The target is a phosphorelay protein from Sulfitobacter, or possibly one domain of it.

Target sequence: MRDFAIQNLDQDCFGIPFLECLEERRNLVAQHALAAWDGETTDGINTNLAEARIVLQQITQEAIPAGFHALGMTAQHCDAQMLAHLDGPYSDLAICPGEVIWWVDMFAQACQEILDRYFPQTYLEARAS

Starting nanobody, numbered sequentially along the chain: QVQLVEYGGGSVQAGGYLRLSCVASGSSISNYLMGWYRQAPGKERELVASILGFIPPNYADSVKGRFTISRDNAKNTVYLQMNSLKPEDTAVYYCAAKDRYDPSKRYWGQGTQVTVSS

This is the structural model for those sequences.
């Protein structure tokens, strides 16, 4: 249920350190995942997945103690899917599995639901400009 | 299996605009990474834009700021809004759906011609 009452919710949510970086971290994960999916070389694909995993692990470590268990579990699953490819039999082929991008999209959705709840539209519009 | 049909191609003068549509049938576009590609004569087919869900859409550098990809799941349709068209945008534009189960396999439409004259 989304609350549309505009009663200075920005000020109540702003002091949570994990949430202040979430949008940027979501975008970094998405950028690396798309670069891996579009990648043409083994090194390019695997480097981008490794970079995405670093950010996902930071999110996993911080989200669960902050009370965002579902987000933390989703980040952990994305990390596990990327690791499974990197350790798997196809990691030396220039192929990134499509499932990786689908899990990243589900992670991005979970992030957006939290951002919508804790950062009202006025704050998000100012940051987008 | 998904079938894709492109609409909206045509001829315009430089600086003009066009909106392409890709209507899908046989499966929901929500199950695919959807994209627009283009191929100019004598050139290889290149990605123009792609869209999935909550990930920011991806664009080729040559079209950033001018083209916008969007989707309407209820109409099972993907759009490409092309603004500030240039002669180098002249190409056959193809809609593509990348299969989540076989990432090496793409499904293609028949293409629609876009011609931008000076």
């Amino acid at each position: 249920m989304r609350d549309f009452a505009i009663q200075n919710l920005d000020q109540d949510c702003f002091g949570i350190p994990f949430l202040e970086c979430l949008e940027e971290r979501r975008n970094l994960v998405a950028q690396h995942a798309l670069a891996a999916w579009d990648g043409e070389t083994t090194d390019g694909i695997n480097t981008n997945l490794a970079e995405a995993r670093i950010v996902l692990q930071q999110i996993t470590q911080e989200a669960i103690p902050a009370g965002f268990h579902a987000l933390g579990m989703t980040a952990q699953h994305c990390d596990a899917q990327m690791l499974a490819h990197l350790d798997g039999p196809y990691s030396d082929l220039a192929i990134c599995p499509g499932e990786v991008i689908w899990w990243v999209d589900m992670f991005a959705q979970a992030c957006q639901e939290i951002l919508d709840r804790y950062f009202p539209q006025t704050y998000l519009e100012a940051r987008a400009s | 299996q998904v079938q894709l049909v492109e609409y909206g191609g045509g001829s315009v003068q430089a600086g003009g605009y066009l909106r392409l549509s890709c209507v899908a049938s046989g499966s929901s576009i929500s199950n695919y990474l959807m994209g627009w590609y283009r191929q100019a004569p004598g050139k290889e087919r290149e990605l123009v834009a792609s869209i999935l869900g909550f990930i920011p859409p991806n664009y080729a550098d040559s079209v950033k700021g001018r083209f916008t990809i969007s989707r309407d799941n209820a109409k099972n349709t993907v759009y490409l809004q092309m603004n500030s068209l240039k002669p180098e945008d002249t190409a056959v534009y193809y809609c593509a759906a990348k299969d989540r189960y076989d990432p090496s396999k793409r499904y293609w439409g028949q293409g629609t011609q876009v011609t931008v004259s000076s």

All structures are computed, and the effects on binding are predictions that have not been tested in the laboratory.

With p.Lys98Arg in CDR3, predicted binding is stronger than for the starting nanobody. Lysine lies against target Trp37; arginine keeps this contact and adds a salt bridge to target Asp38, probably helped by its longer reach and broad charged group. This design becomes the baseline.

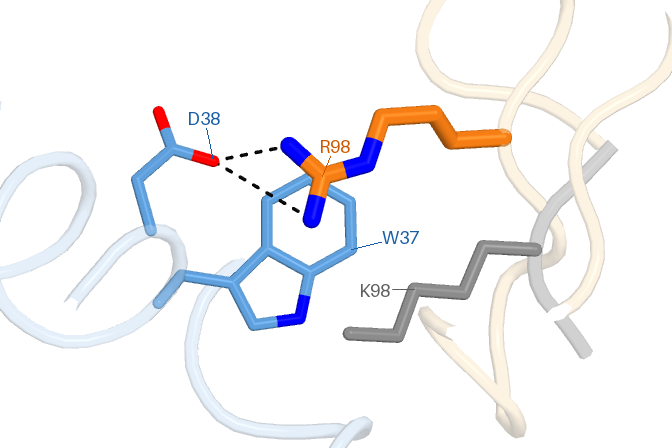
Binder p.Lys98Arg beside target Trp37 and Asp38, with the old side chain gray, the new one orange and target residues blue. Throughout, dashed lines are the polar contacts of just the one model drawn; the text follows the consensus of the predictions, so the two can differ.

The CDR3 replacement p.Tyr101Asp is predicted to be damaging. Tyrosine rests against target Glu99, whereas the shorter aspartate finds no stable partner, and the backbone of binder Gly53 loses its hydrogen bond to target Asp105. These losses may explain the decline in this setting. The baseline is unchanged.

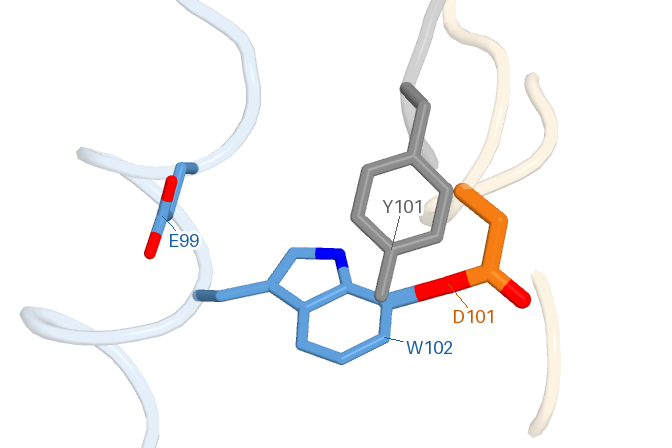
Binder p.Tyr101Asp with target Glu99 and Trp102.

For p.Asn31Arg/p.Leu33Phe/p.Leu52Phe/p.Arg100Pro, predicted binding is much stronger. In CDR1, Phe33 adds target Leu34 to the Trp37 contact made by leucine, while Arg31 has no persistent contact. In CDR2, Phe52 covers target Ile101, Trp102 and Asp105, as leucine does, and in CDR3 Pro100 takes over arginine's contact with target Trp102. The larger rings plausibly fill this mostly hydrophobic helical surface better, although no single replacement can be credited. All four enter the baseline.

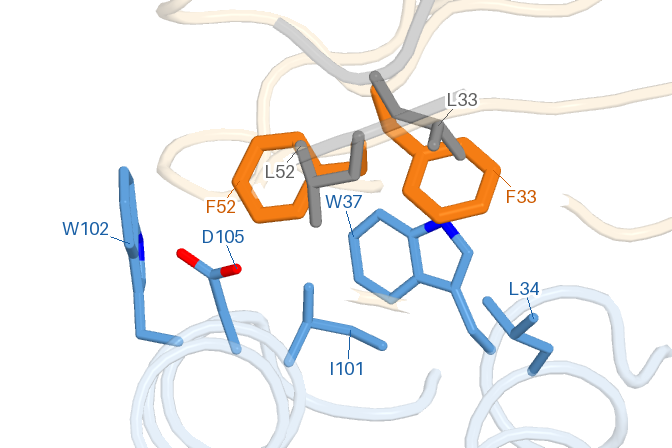
Binder p.Leu52Phe and p.Leu33Phe with target Leu34, Trp37, Ile101, Trp102 and Asp105.

Introducing p.Pro103Glu into CDR3 gives weaker predicted binding. Proline sits against target Trp37, but glutamate only grazes target Trp37 and Gly98. A flexible, charged side chain seems a poor substitute for a compact nonpolar ring here, and Pro103 stays.

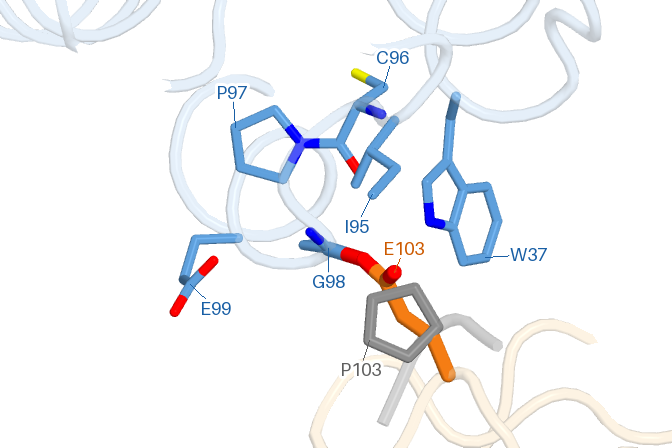
Binder p.Pro103Glu with target Trp37 and the Ile95–Glu99 stretch.

The combination p.Phe52Ile/p.Gly53Asn/p.Pro56Phe/p.Ser104Leu is predicted to be severely damaging. In the baseline, Phe52 covers target Ile101, Trp102 and Asp105, Pro56 meets target Arg26 and Ala30, and Gly53 and Ser104 contribute little contact. The design cannot be placed reliably on the target, so its contacts are unknown. Altering three CDR2 residues may distort that loop. The baseline stands.

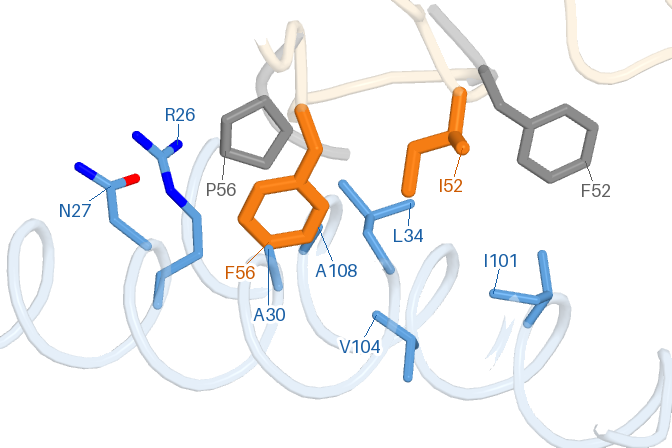
Binder p.Pro56Phe and p.Phe52Ile, laid onto the earlier pose, near target Arg26, Ala30, Leu34 and Ile101.

With p.Phe52Tyr/p.Phe54Leu, predicted binding is much weaker, and the design is set aside. No dependable binding arrangement emerges. Tyrosine adds a polar hydroxyl to the ring facing target Ile101 and Trp102, and leucine removes the ring lying on target Ala108 and Gln109. Either could contribute.

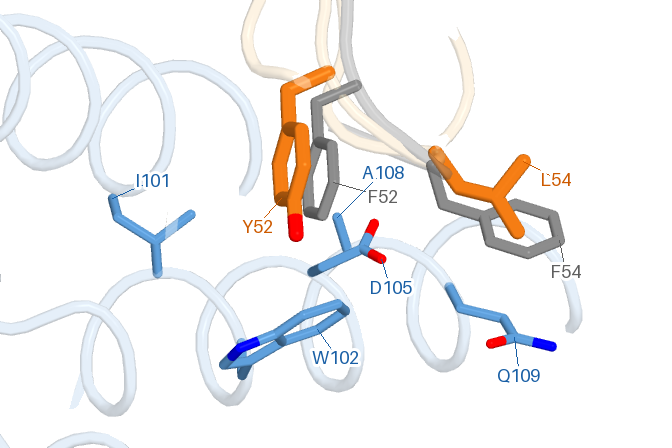
Binder p.Phe54Leu and p.Phe52Tyr with target Ile101, Trp102, Asp105, Ala108 and Gln109.

The pair p.Arg98Lys/p.Tyr101Ile weakens predicted binding. Like arginine, Lys98 lies against target Trp37, and it also hydrogen-bonds to that residue's backbone. Ile101 in the binder, however, loses tyrosine's contact with target Trp102. Either this loss or the return to lysine may be responsible, and neither replacement is kept.

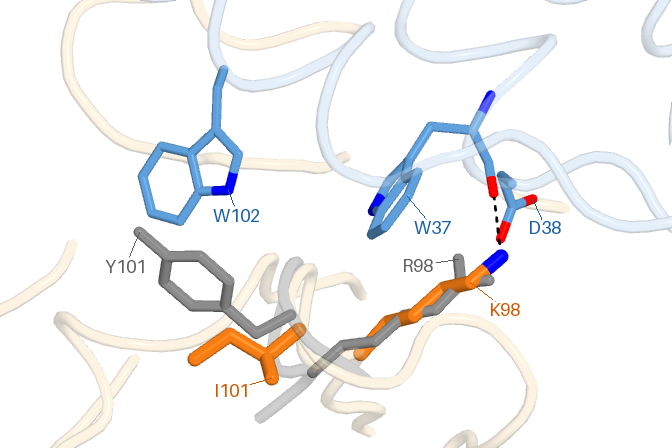
Binder p.Arg98Lys and p.Tyr101Ile with target Trp37, Asp38 and Trp102.

For p.Phe52Ile/p.Phe54Ala/p.Ile55Val/p.Arg98Ser, predicted binding falls sharply. Each replacement shrinks a contacting side chain: the three CDR2 residues line the target helix from Ile101 to Gln109, and Arg98 lies on target Trp37. The modeled placement becomes unreliable, plausibly because so much contact surface is removed. The baseline is retained.

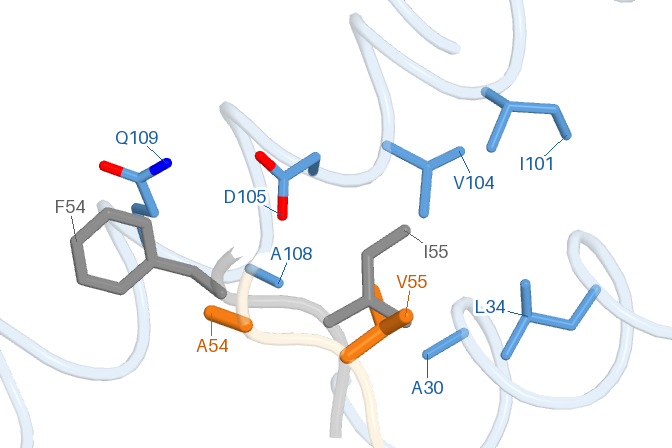
Binder p.Ile55Val and p.Phe54Ala near target Val104, Asp105, Ala108 and Gln109.

The design p.Phe33Val/p.Arg98Val/p.Pro100His/p.Tyr101Val has much weaker predicted binding. Val33 and Val98 still touch target Trp37, but position 33 no longer reaches target Leu34, and both Val101 and the unchanged Phe52 lose target Trp102. His100 gains target Ile101 and a backbone hydrogen bond to target Trp37, while binder Arg106 pairs with target Asp38. These additions apparently fail to offset the lost aromatic packing, and the design is dropped.

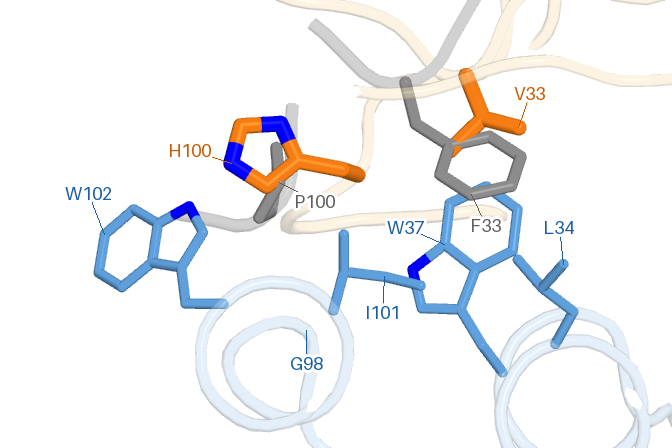
Binder p.Pro100His and p.Phe33Val with target Leu34, Trp37, Gly98, Ile101 and Trp102.

Together, p.Pro56Trp/p.Arg98Phe/p.Pro100Phe/p.Tyr101Met are predicted to be highly damaging. The baseline residues contact target Arg26 and Ala30 (Pro56), Trp37 (Arg98) and Trp102 (Pro100 and Tyr101), whereas the design has no well-defined position on the target. Exchanging two prolines for bulky rings may crowd the interface or reshape the loops. None is carried forward.

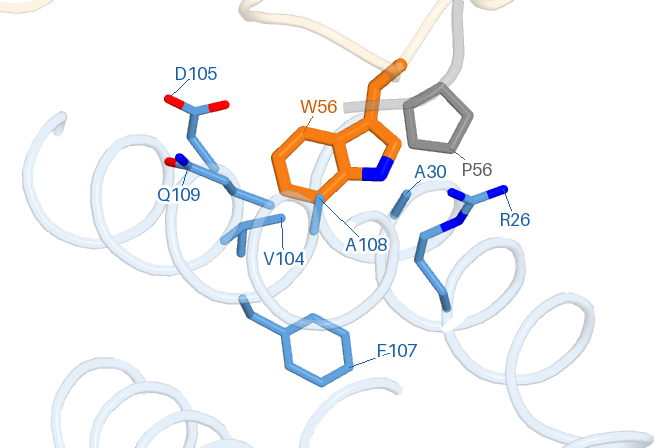
Binder p.Pro56Trp, laid onto the earlier pose, near target Arg26, Ala30, Val104 and Ala108.

The pair p.Tyr101Asp/p.Ser104Lys is predicted to be advantageous. Aspartate replaces tyrosine's packing against target Trp102 with a hydrogen bond. Lysine reaches target Ile95 in a loop, where serine has no lasting contact, and Pro100 gains target Gly98. Since p.Tyr101Asp alone is predicted to be damaging in an earlier baseline, its effect may depend on the surrounding residues, or Lys104 may supply the gain. Both join the baseline.

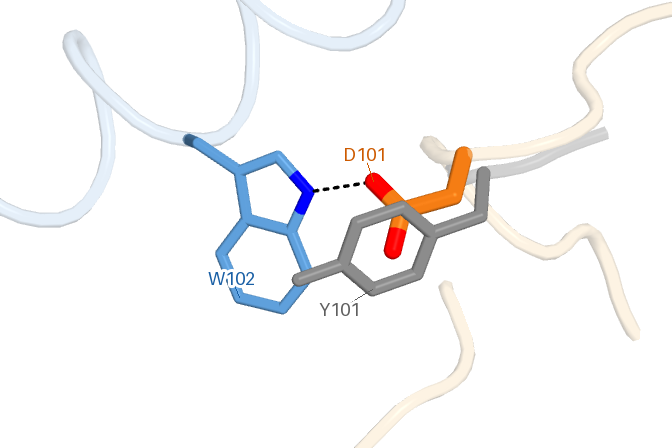
Binder p.Tyr101Asp with target Trp102.

With p.Arg31Asp/p.Phe54Tyr/p.Asn58Lys/p.Asp101Tyr, predicted binding is essentially unchanged. Position 31 remains marginal, Tyr54 reproduces phenylalanine's contacts, and Lys58 loses asparagine's contact with target Leu34. Tyr101 keeps a hydrogen bond to target Trp102 and also lies against target Gly98, Glu99 and Trp102. The nanobody shifts, with Arg98 pairing with target Asp38 and Pro100 leaving target Gly98 and Trp102. Gains and losses appear to cancel, and the baseline stays.

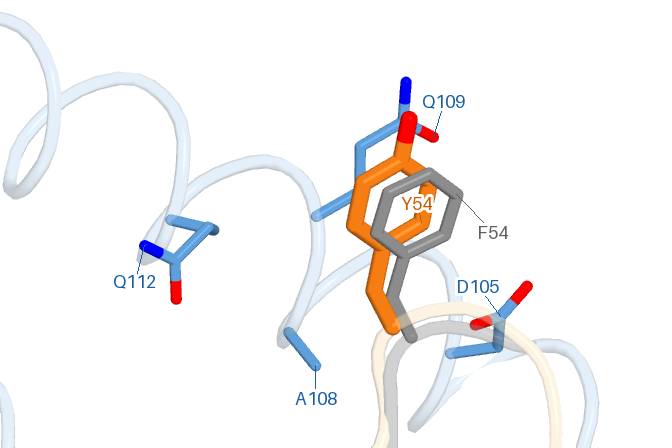
Binder p.Phe54Tyr with target Asp105, Ala108, Gln109 and Gln112.

On its own, p.Phe52Arg makes predicted binding much weaker. Phenylalanine spans target Ile101, Trp102 and Asp105, but with arginine no credible complex is obtained. Despite the nearby acid, this site appears to need a nonpolar side chain, so Phe52 remains.

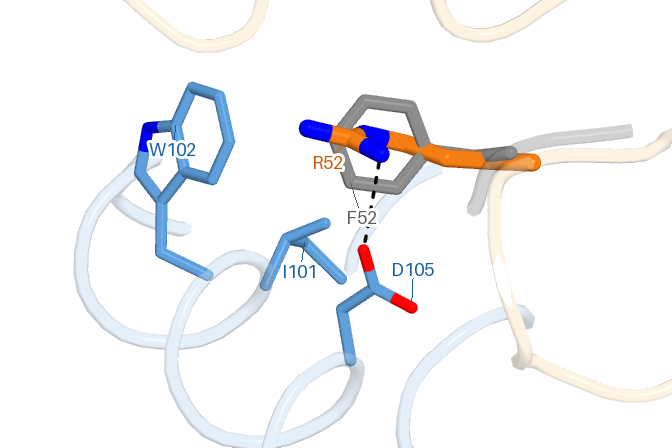
Binder p.Phe52Arg with target Ile101, Trp102 and Asp105.

The set p.Phe33Leu/p.Phe52Ala/p.Phe54Ala/p.Pro56Ile is predicted to be very damaging. It removes the rings facing target Leu34 and Trp37, Ile101 and Trp102, and Ala108 and Gln109, along with the proline beside target Arg26 and Ala30. The nanobody's placement becomes uncertain, consistent with a loss of hydrophobic packing, and the baseline is kept.

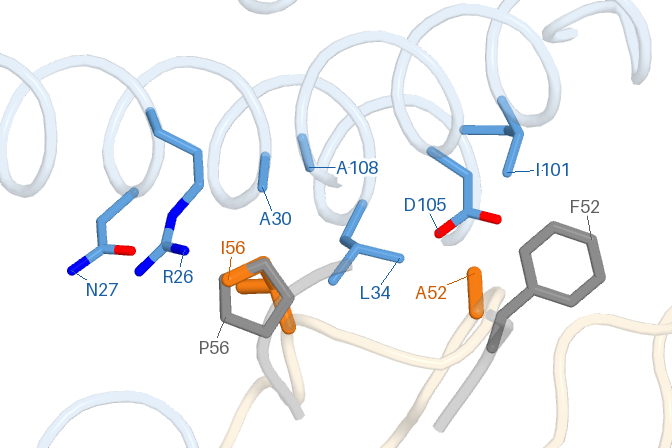
Binder p.Pro56Ile and p.Phe52Ala near target Arg26, Ala30, Ile101 and Asp105.

Predicted binding with p.Pro100His alone is much weaker. Proline touches target Gly98 and Trp102, whereas histidine touches target Gly98 and Trp37. Binder Phe52 and Asp101 also lose target Trp102, and a restored salt bridge from Arg98 to target Asp38 does not compensate. Both designs containing His100 separate Phe52 from that tryptophan, suggesting that proline helps preserve the fit around it. Pro100 is retained.

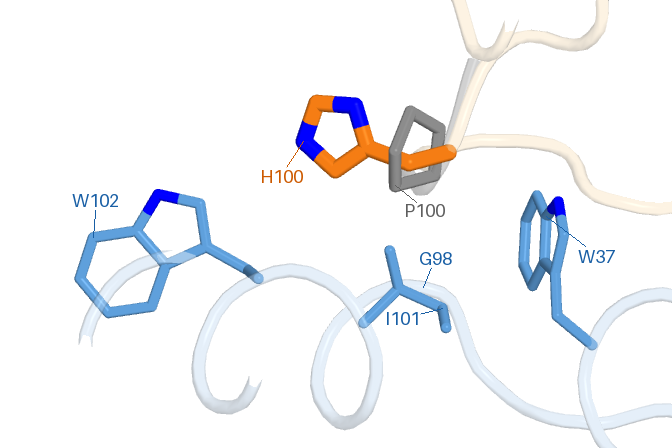
Binder p.Pro100His with target Trp37, Gly98, Ile101 and Trp102.

For p.Phe54Leu/p.Pro103Met, predicted binding drops steeply. Leu54 keeps the backbone hydrogen bond to target Asp105 and the contact with target Gln109, but loses target Ala108. Met103 adds target Pro97 to proline's contacts with target Trp37 and Ile95, while Lys104 loses target Ile95. These modest changes do not fully explain the size of the decline, and the baseline holds.

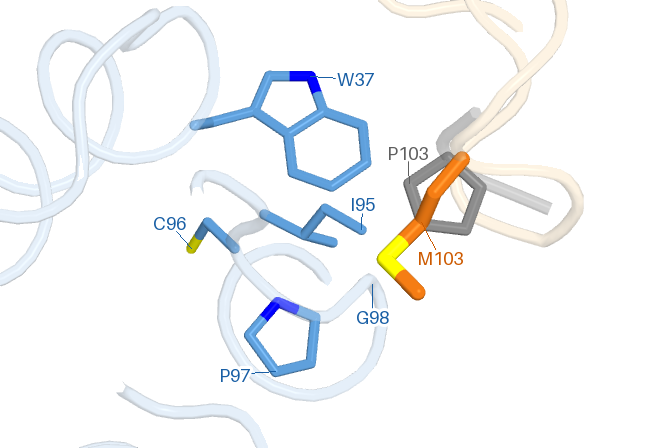
Binder p.Pro103Met with target Trp37, Ile95, Cys96, Pro97 and Gly98.

The best design is the last baseline, p.Asn31Arg/p.Leu33Phe/p.Leu52Phe/p.Lys98Arg/p.Arg100Pro/p.Tyr101Asp/p.Ser104Lys. Its interface is modeled with confidence, and its predicted binding is much stronger than that of the starting nanobody.

Final sequence: QVQLVEYGGGSVQAGGYLRLSCVASGSSISRYFMGWYRQAPGKERELVASIFGFIPPNYADSVKGRFTISRDNAKNTVYLQMNSLKPEDTAVYYCAARDPDDPKKRYWGQGTQVTVSS

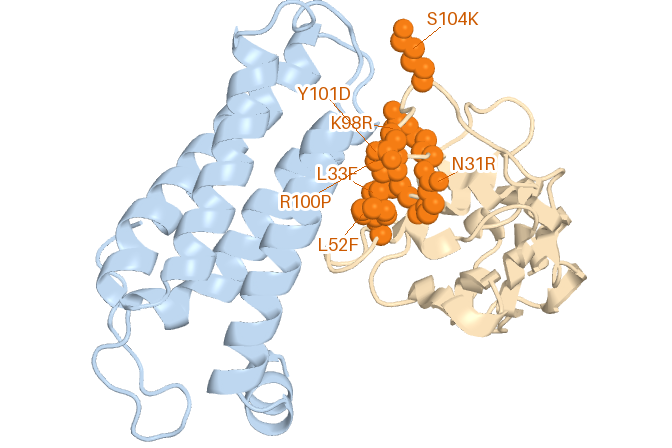
The final complex, with the target pale blue, the binder pale orange and side chains that differ from the start as orange spheres.

The predictions favor a binder that covers the target's helical surface around Trp37 and Trp102 with closely fitting, largely nonpolar groups. Phenylalanine suits binder position 33, against target Leu34 and Trp37, and position 52, against target Ile101, Trp102 and Asp105. Position 54 appears to prefer an aromatic ring over target Ala108 and Gln109, with its backbone hydrogen-bonded to target Asp105. Binder Ile55 and Pro56 extend the packing to target Val104, Arg26 and Ala30, though neither is varied alone.

In CDR3, the predictions favor arginine at 98 against target Trp37 and prolines at 100 and 103. The salt bridge to target Asp38 is absent from the final model and appears dispensable. Position 101 can hydrogen-bond to target Trp102 through aspartate or tyrosine, depending on context, and Lys104 reaches target Ile95. The changes to avoid are arginine at 52, histidine at 100, glutamate at 103, and combinations that shrink the aromatic side chains or put bulky residues in place of the contacting prolines.